Client: The target is the archaeal transcription factor Pcc1: MMCLEADERKGIAELKLSKAFYPPKIINNAIKQFKGVKITKKEANGYFHITMKCENSSAEKLALEFCNYVLASMKTSLI

The starting nanobody, numbered sequentially, is: QVQLQESGGGLVQAGGSLRLSCAVSGSISSIYIMGWYRQAPGKQREFVASIAKLGLTDYRDSVKGRFTISRDNAKNTVYLQMNSLKPEDTAVYYCNAAKFSERSPYDFDEYWGQGTQVTVSS

Modelled complex:
Amino acid sequence: MMCLEADERKGIAELKLSKAFYPPKIINNAIKQFKGVKITKKEANGYFHITMKCENSSAEKLALEFCNYVLASMKTSLI
Amino acid sequence: QVQLQESGGGLVQAGGSLRLSCAVSGSISSIYIMGWYRQAPGKQREFVASIAKLGLTDYRDSVKGRFTISRDNAKNTVYLQMNSLKPEDTAVYYCNAAKFSERSPYDFDEYWGQGTQVTVSS
Repeated sequence: MMCLEADERKGIAELKLSKAFYPPKIINNAIKQFKGVKITKKEANGYFHITMKCENSSAEKLALEFCNYVLASMKTSLI
Repeated sequence: QVQLQESGGGLVQAGGSLRLSCAVSGSISSIYIMGWYRQAPGKQREFVASIAKLGLTDYRDSVKGRFTISRDNAKNTVYLQMNSLKPEDTAVYYCNAAKFSERSPYDFDEYWGQGTQVTVSS
């Protein structure tokens, strides 16, 4: 399960991703692939709490691209 | 640096309410999530609630519907409204904040308050 908030004026996106669905290795690798974007991950309460600070692109667009990358990685990767 | 100061703890009877406050000072612009954790004697520290910069919240299941986390940006203060308190809620409550690290785009620095005692009597 995923929740997403974005604010284009602040250049910030926030994601709450369930650890029951999203393996840590996939999330960690996705974070590494999004260079030029400051991404934090804090784990609590069975969720990854992710914040993206986006300086040169739409915050919402980058957050959706991140989610699409994660989903694609899950379909093609063994954990 | 970030400093966190909790207040609002105390002794209350079961069914009662308390509001905890966490005043934030220092280099606060990079803080992207704040929350509350608690620790009872002889137990591990456990998550209670969090609120991210844009307002996305999360709650431990056992407190949903009873506790509400909120933020007053003008005062740089995060609140935990605790209603319908139970003896099981007795613990030291700690404020927590995470900010982007100056050292790496992938890390964040974590800060903790000193804690405030909440005691719920039956």

Consultant: All structures and binding effects here are computed rather than measured.

Client: The first step is K53L with Y106H. Binder Lys53 touches target Ile12 and has a backbone hydrogen bond to Glu14; binder Tyr106 rests on target Ile31. Do these swaps undermine what the design does well?

Consultant: No, they are predicted to build on it, and both enter the baseline. Leu53 keeps the same contacts, while His106 holds Ile31 and adds a hydrogen bond to the target's Ile39 backbone. That bond may help, though neither swap is isolated.

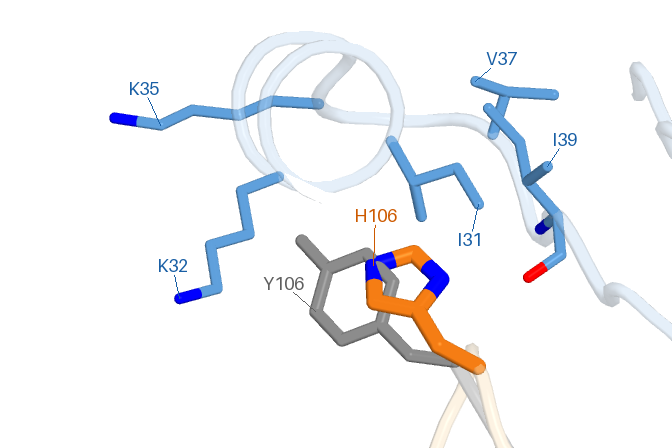
Y106H near target Ile31 and Ile39, with the old side chain gray, the new orange and target residues blue. In every panel, a dashed line is a polar contact in that particular model; the text follows the consensus of the predictions, so the two can differ.

Client: Next are D58N and Y59H. Asp58 forms a salt bridge with target Lys16 and hydrogen bonds with Asn45 and His49; Tyr59's backbone bonds to that asparagine. Does this variant bind more tightly?

Consultant: No, far less tightly in the prediction, so the baseline stays. No reliable binding arrangement emerges. Removing the charge facing Lys16 is a plausible cause.

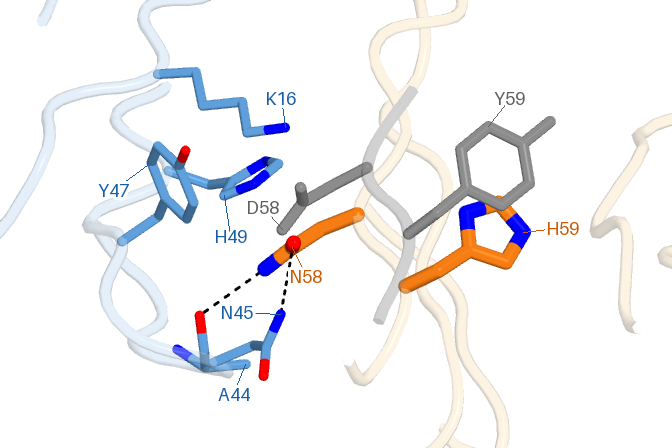
D58N and Y59H near target Lys16, Asn45 and His49.

Client: Leu54 touches target Glu5, Ala6, Asp7, Ile12 and Glu14; Leu56 touches target Cys3, Glu5, Glu14 and Leu15. Would L54A with L56M make a stronger or weaker binder?

Consultant: Stronger, as modelled, and both carry forward. Ala54 gives up Asp7 and Ile12, but Met56 adds target Leu4 and Lys16, and binder residues 55 and 56 gain backbone bonds to Glu14. A smaller residue near a flexible one may let CDR2 settle against the target's strands.

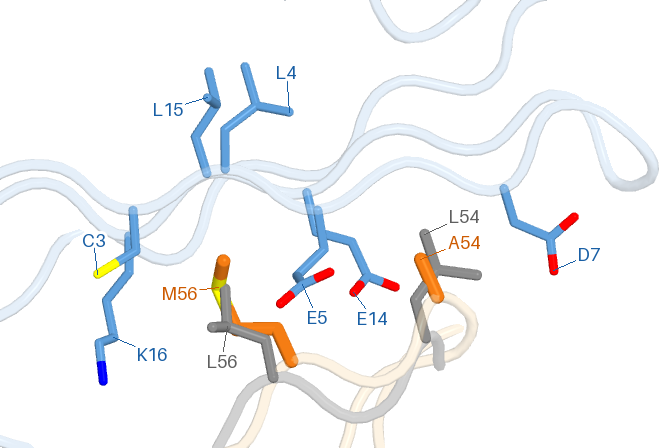
L54A and L56M near target Leu4, Glu5, Glu14 and Lys16.

Client: Leu53 meets target Ile12, while Phe100 spans target Ile12, Lys38, Thr40, Thr51 and Lys53. Assess whether L53F with F100L damages binding.

Consultant: It does; predicted binding suffers greatly, and the nanobody cannot be placed confidently. Altered packing around Ile12 could be responsible, through either swap.

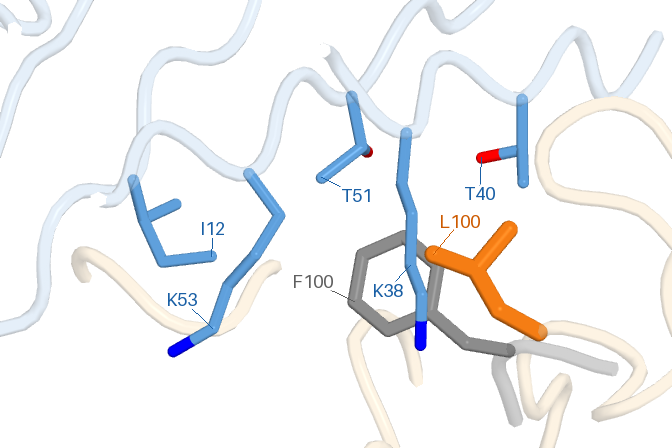
F100L overlaid on the baseline pose, near target Ile12, Lys38 and Lys53.

Client: Ser50 only grazes target His49, and Asp107 grazes target Thr40. Judge S50Y with D107L: does binding drop?

Consultant: Yes, it is expected to drop sharply, leaving no trustworthy arrangement. Such faint contacts explain little, though tyrosine may be too large for position 50.

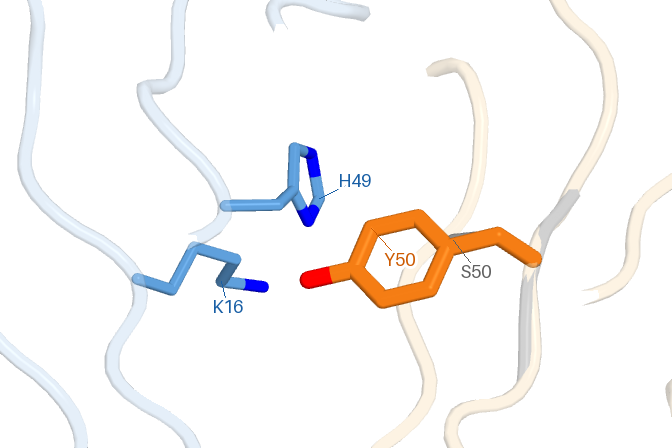
S50Y overlaid on the baseline pose, near target Lys16 and His49.

Client: Ala52 sits against target Glu14, and Ala98 against target Lys42. Is A52S with A98D an improvement?

Consultant: No, a large predicted regression, with no dependable placement. An acid near lysine sounds attractive, but burying polar groups where alanines fit may cost more than it returns.

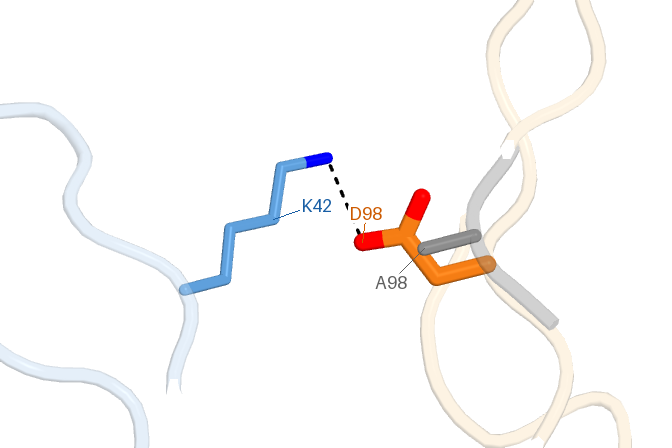
A98D beside target Lys42.

Client: Now Y32E and F100D. Tyr32 hydrogen-bonds to target Thr40 and touches Thr51; Phe100 covers the patch including target Lys38 and Lys53. Does this step undermine the baseline?

Consultant: No, it builds on it in the prediction, and both swaps stay. Glu32 and Asp100 each form a salt bridge with target Lys53, and Asp100 hydrogen-bonds to Thr40. Binder His106 gains a backbone bond to target Lys41, while binder Pro105 loses one to target Ile39. This positive patch seems to prefer the acidic pair to the aromatic one.

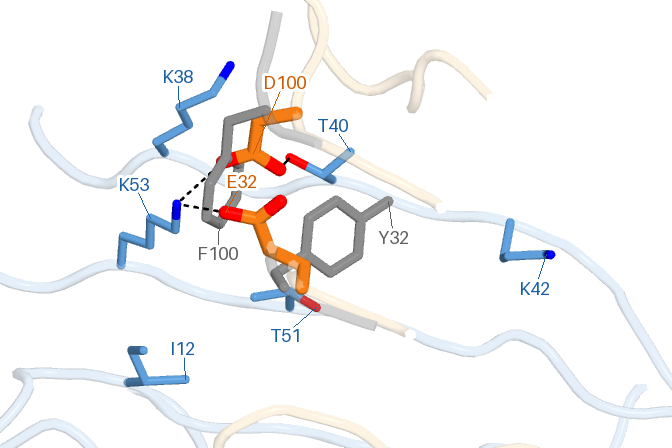
Y32E and F100D near target Lys38, Thr40 and Lys53.

Client: Asp58 engages target Lys16, Asn45 and His49; Phe108 lies across target Thr40, Lys41 and Lys42. Does the D58E, F108L variant bind more tightly?

Consultant: No, much less tightly, as computed. Glu58 keeps the salt bridge but loses the His49 hydrogen bond, and Leu108 loses Lys41. The acid's length or the ring's coverage may matter.

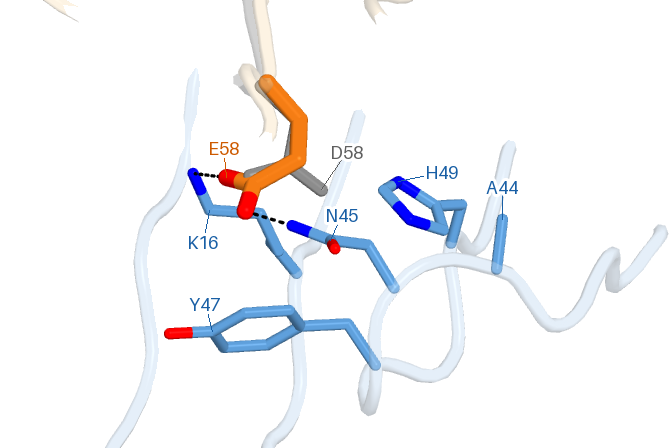
D58E near target Lys16, Asn45 and His49.

Client: Ile33 leans on target Lys42, and Ser50 brushes target His49. With I33R and S50F, is the binder stronger or weaker?

Consultant: Far weaker by prediction, without a credible pose. Arginine may repel Lys42, and phenylalanine may crowd His49.

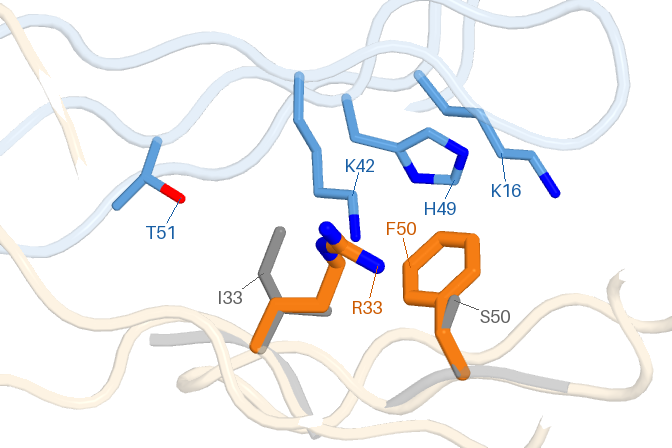
I33R and S50F overlaid on the baseline pose, near target Lys42 and His49.

Client: Met56 covers target Cys3 to Glu5 and Glu14 to Lys16; Asn96 hardly reaches target Lys42. Assess whether M56Y with N96P damages binding.

Consultant: It does; modelled binding suffers badly, and the placement is uncertain. A rigid ring may fit less well than methionine, or proline may distort the base of CDR3.

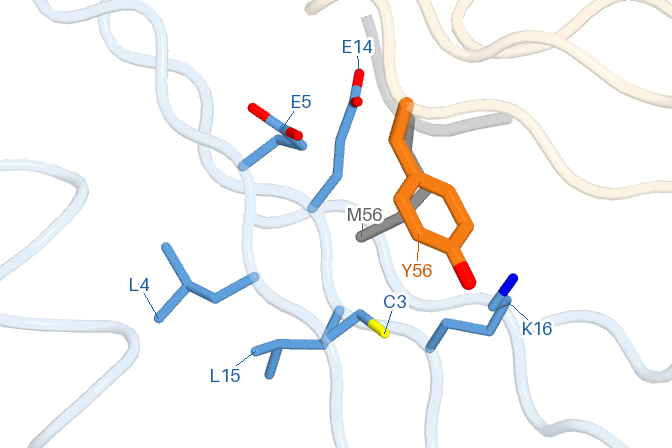
M56Y overlaid on the baseline pose, near target Cys3, Glu14 and Lys16.

Client: Ala52 touches target Glu14, and Met56 spans that strand and its neighbour. Judge A52D with M56N: does binding drop?

Consultant: Yes, steeply in the prediction, with no convincing complex. Aspartate could repel Glu14, while the shorter, polar asparagine probably sacrifices packing.

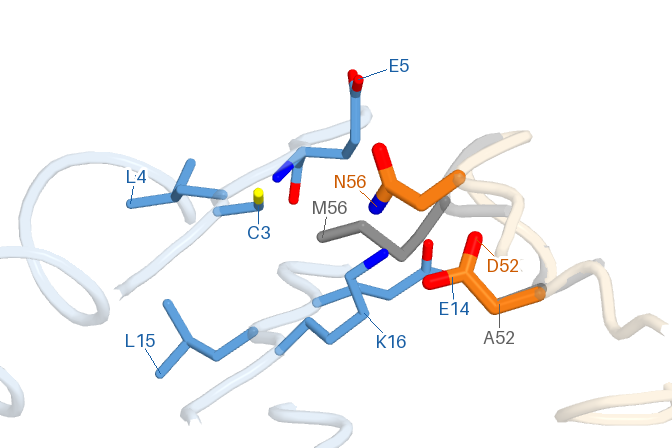
A52D and M56N overlaid on the baseline pose, near target Glu5 and Glu14.

Client: Leu53 contacts target Ile12, and Met56's reach includes target Leu4. Is L53S with M56L an improvement?

Consultant: No; predicted binding is about the same, so the baseline stands. Ser53 trades Ile12 for an extra hydrogen bond to target Glu14, and Leu56 keeps all of methionine's partners except Leu4. The gains and losses may cancel.

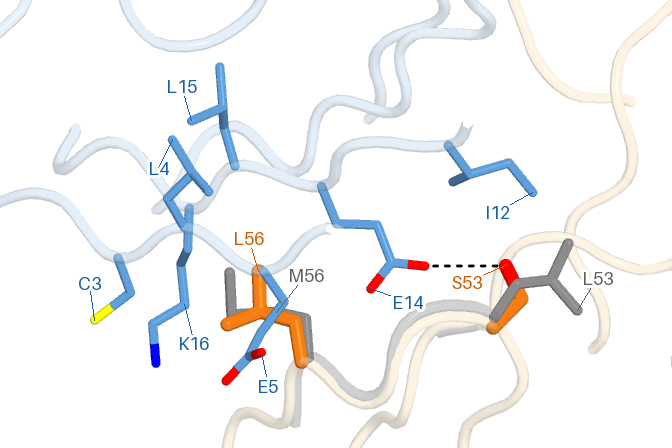
L53S and M56L near target Leu4, Ile12 and Glu14.

Client: Leu53 rests on target Ile12; Ala54 meets target Glu5, Ala6 and Glu14. Does L53I with A54G undermine the baseline?

Consultant: Yes, severely, as modelled. Ile53 keeps leucine's contacts, but Gly54 retains only its backbone bond, and binder Thr57 loses its bond to target Lys16. Glycine may remove useful packing and loosen the loop.

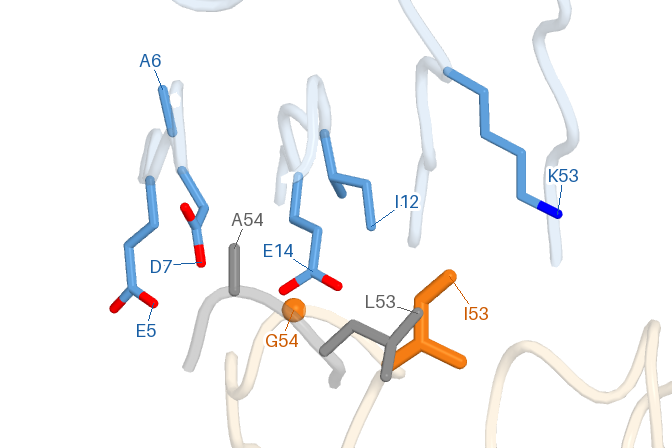
L53I and A54G near target Glu5, Ala6, Ile12 and Glu14.

Client: Binder Leu53 touches target Ile12, while Asp100 pairs with target Lys53. Does the L53K, D100Y variant bind more tightly?

Consultant: No, it is expected to bind far less tightly, and its pose is unresolved. The starting nanobody accommodates lysine at 53, so losing the acid seems the likelier cause, although that design also has a ring at 100.

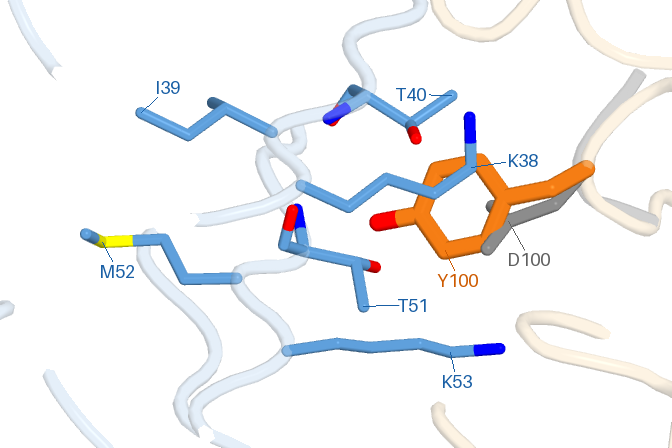
D100Y overlaid on the baseline pose, near target Lys38, Thr40 and Lys53.

Client: Ile33 meets target Lys42, and Ala52 meets target Glu14. Would I33L with A52I be stronger or weaker?

Consultant: Much weaker by prediction, with no reliable contacts to inspect. Position 52 may lack room for a branched side chain, though reshaping 33 could contribute.

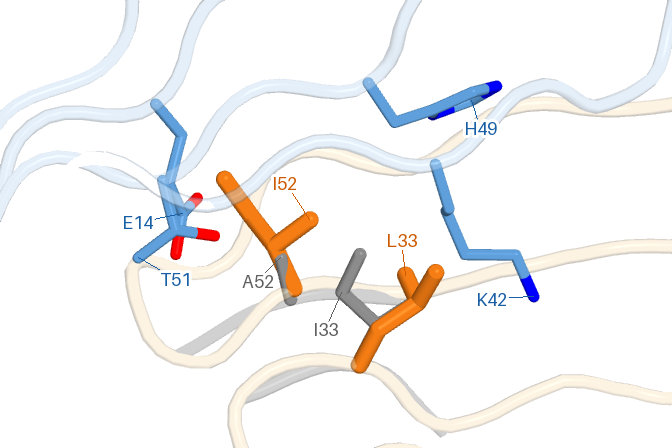
I33L and A52I overlaid on the baseline pose, near target Glu14 and Lys42.

Client: Leu53 covers target Ile12, and Ala54 sits by target Glu5, Ala6 and Glu14. Assess whether L53W with A54M damages binding.

Consultant: It does; computed binding suffers. Met54 adds target Asp7, Ile12 and Ala13, but Trp53 leaves Ile12, and binder Gly55 and Met56 lose their backbone bonds to Glu14. The added bulk may push the loop off the strand.

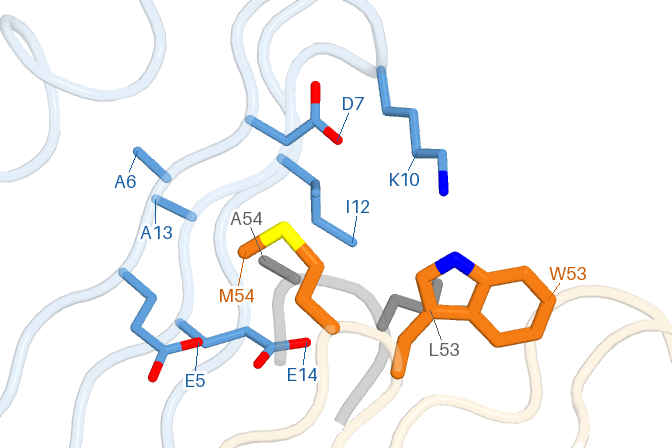
L53W and A54M near target Asp7, Ile12 and Glu14.

Client: Glu32 and Asp100 both form salt bridges with target Lys53. Judge E32L with D100N: does binding drop?

Consultant: Yes, the predicted drop is large. Leu32 touches target Thr40 and Thr51, and Asn100 keeps target Lys38 and the Thr40 hydrogen bond, but both salt bridges vanish. That suggests charge matters here, although some CDR2 contacts also disappear.

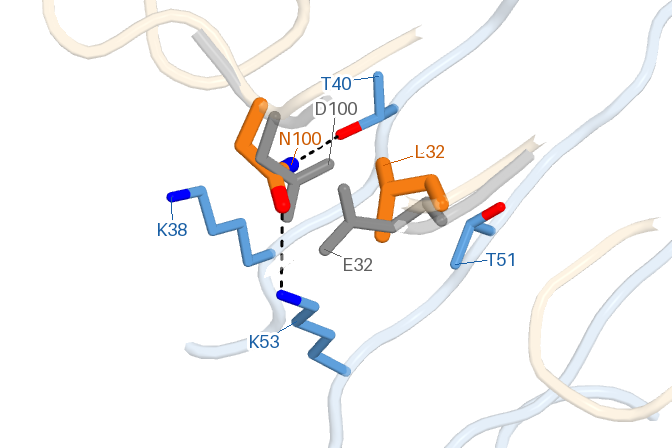
E32L and D100N near target Thr40, Thr51 and Lys53.

Client: Ser50 skims target His49, and Ser101 skims target Lys38. Is S50N with S101V an improvement?

Consultant: No, a major regression in the prediction. Both new residues remain marginal contacts, yet binder Tyr37 loses its hydrogen bond to target Lys42, and Ala54 leaves target Glu5 and Ala6. The harm may be indirect, through a shift in seating.

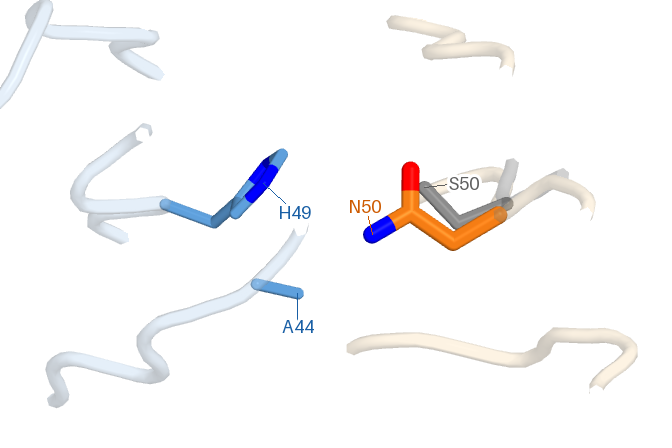
S50N near target Ala44 and His49.

Client: Ala52 lies against target Glu14; Asp100 engages target Lys38, Thr40 and Lys53. Does A52Y with D100T undermine the baseline?

Consultant: Yes, greatly, as modelled. Tyr52 adds target Thr51 and a hydrogen bond to His49, but Thr100 lacks the salt bridge, and Ala54 again loses packing. The new contacts apparently cannot make up for those losses.

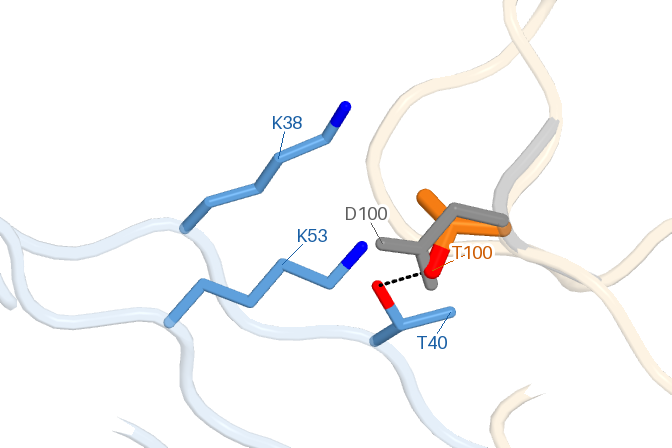
D100T near target Lys38, Thr40 and Lys53.

Client: Which design comes out best?

Consultant: The one carrying Y32E, K53L, L54A, L56M, F100D and Y106H. Its interface is modelled confidently, and its predicted binding is far better than the start's: QVQLQESGGGLVQAGGSLRLSCAVSGSISSIEIMGWYRQAPGKQREFVASIALAGMTDYRDSVKGRFTISRDNAKNTVYLQMNSLKPEDTAVYYCNAAKDSERSPHDFDEYWGQGTQVTVSS

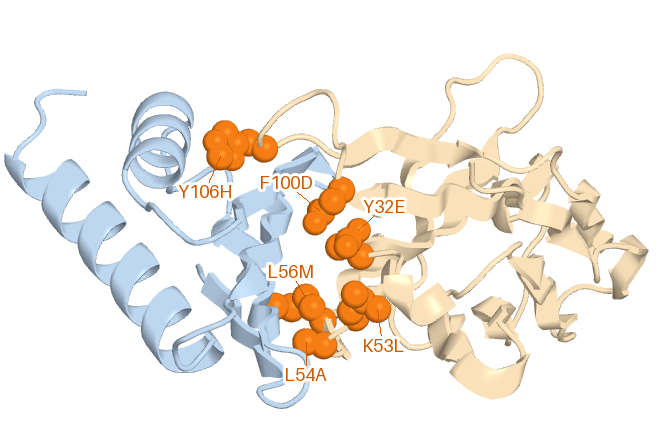
The final complex, with the target pale blue, the binder pale orange and side chains that differ from the start as orange spheres.

Client: What does this target want from a binder?

Consultant: The predictions favor acids facing its lysines: binder Glu32 and Asp100 at target Lys53, Asp58 at target Lys16, and the unvaried Glu110 at target Lys42. They also favor a CDR2 whose backbone bonds to target Glu14 and Lys16, with alanines at 52 and 54 and a flexible hydrophobic residue at 56. Serine at 53 with leucine at 56 does about as well as leucine with methionine. In CDR3, they favor His106 bonding to the target's backbone and Phe108 covering target Thr40 to Lys42.

They disfavor neutralizing the acids at 32, 58 and 100, enlarging 50 or 52, putting rings at 53 or 56, and using glycine at 54. Because the swaps come in pairs, each single-position preference remains an inference.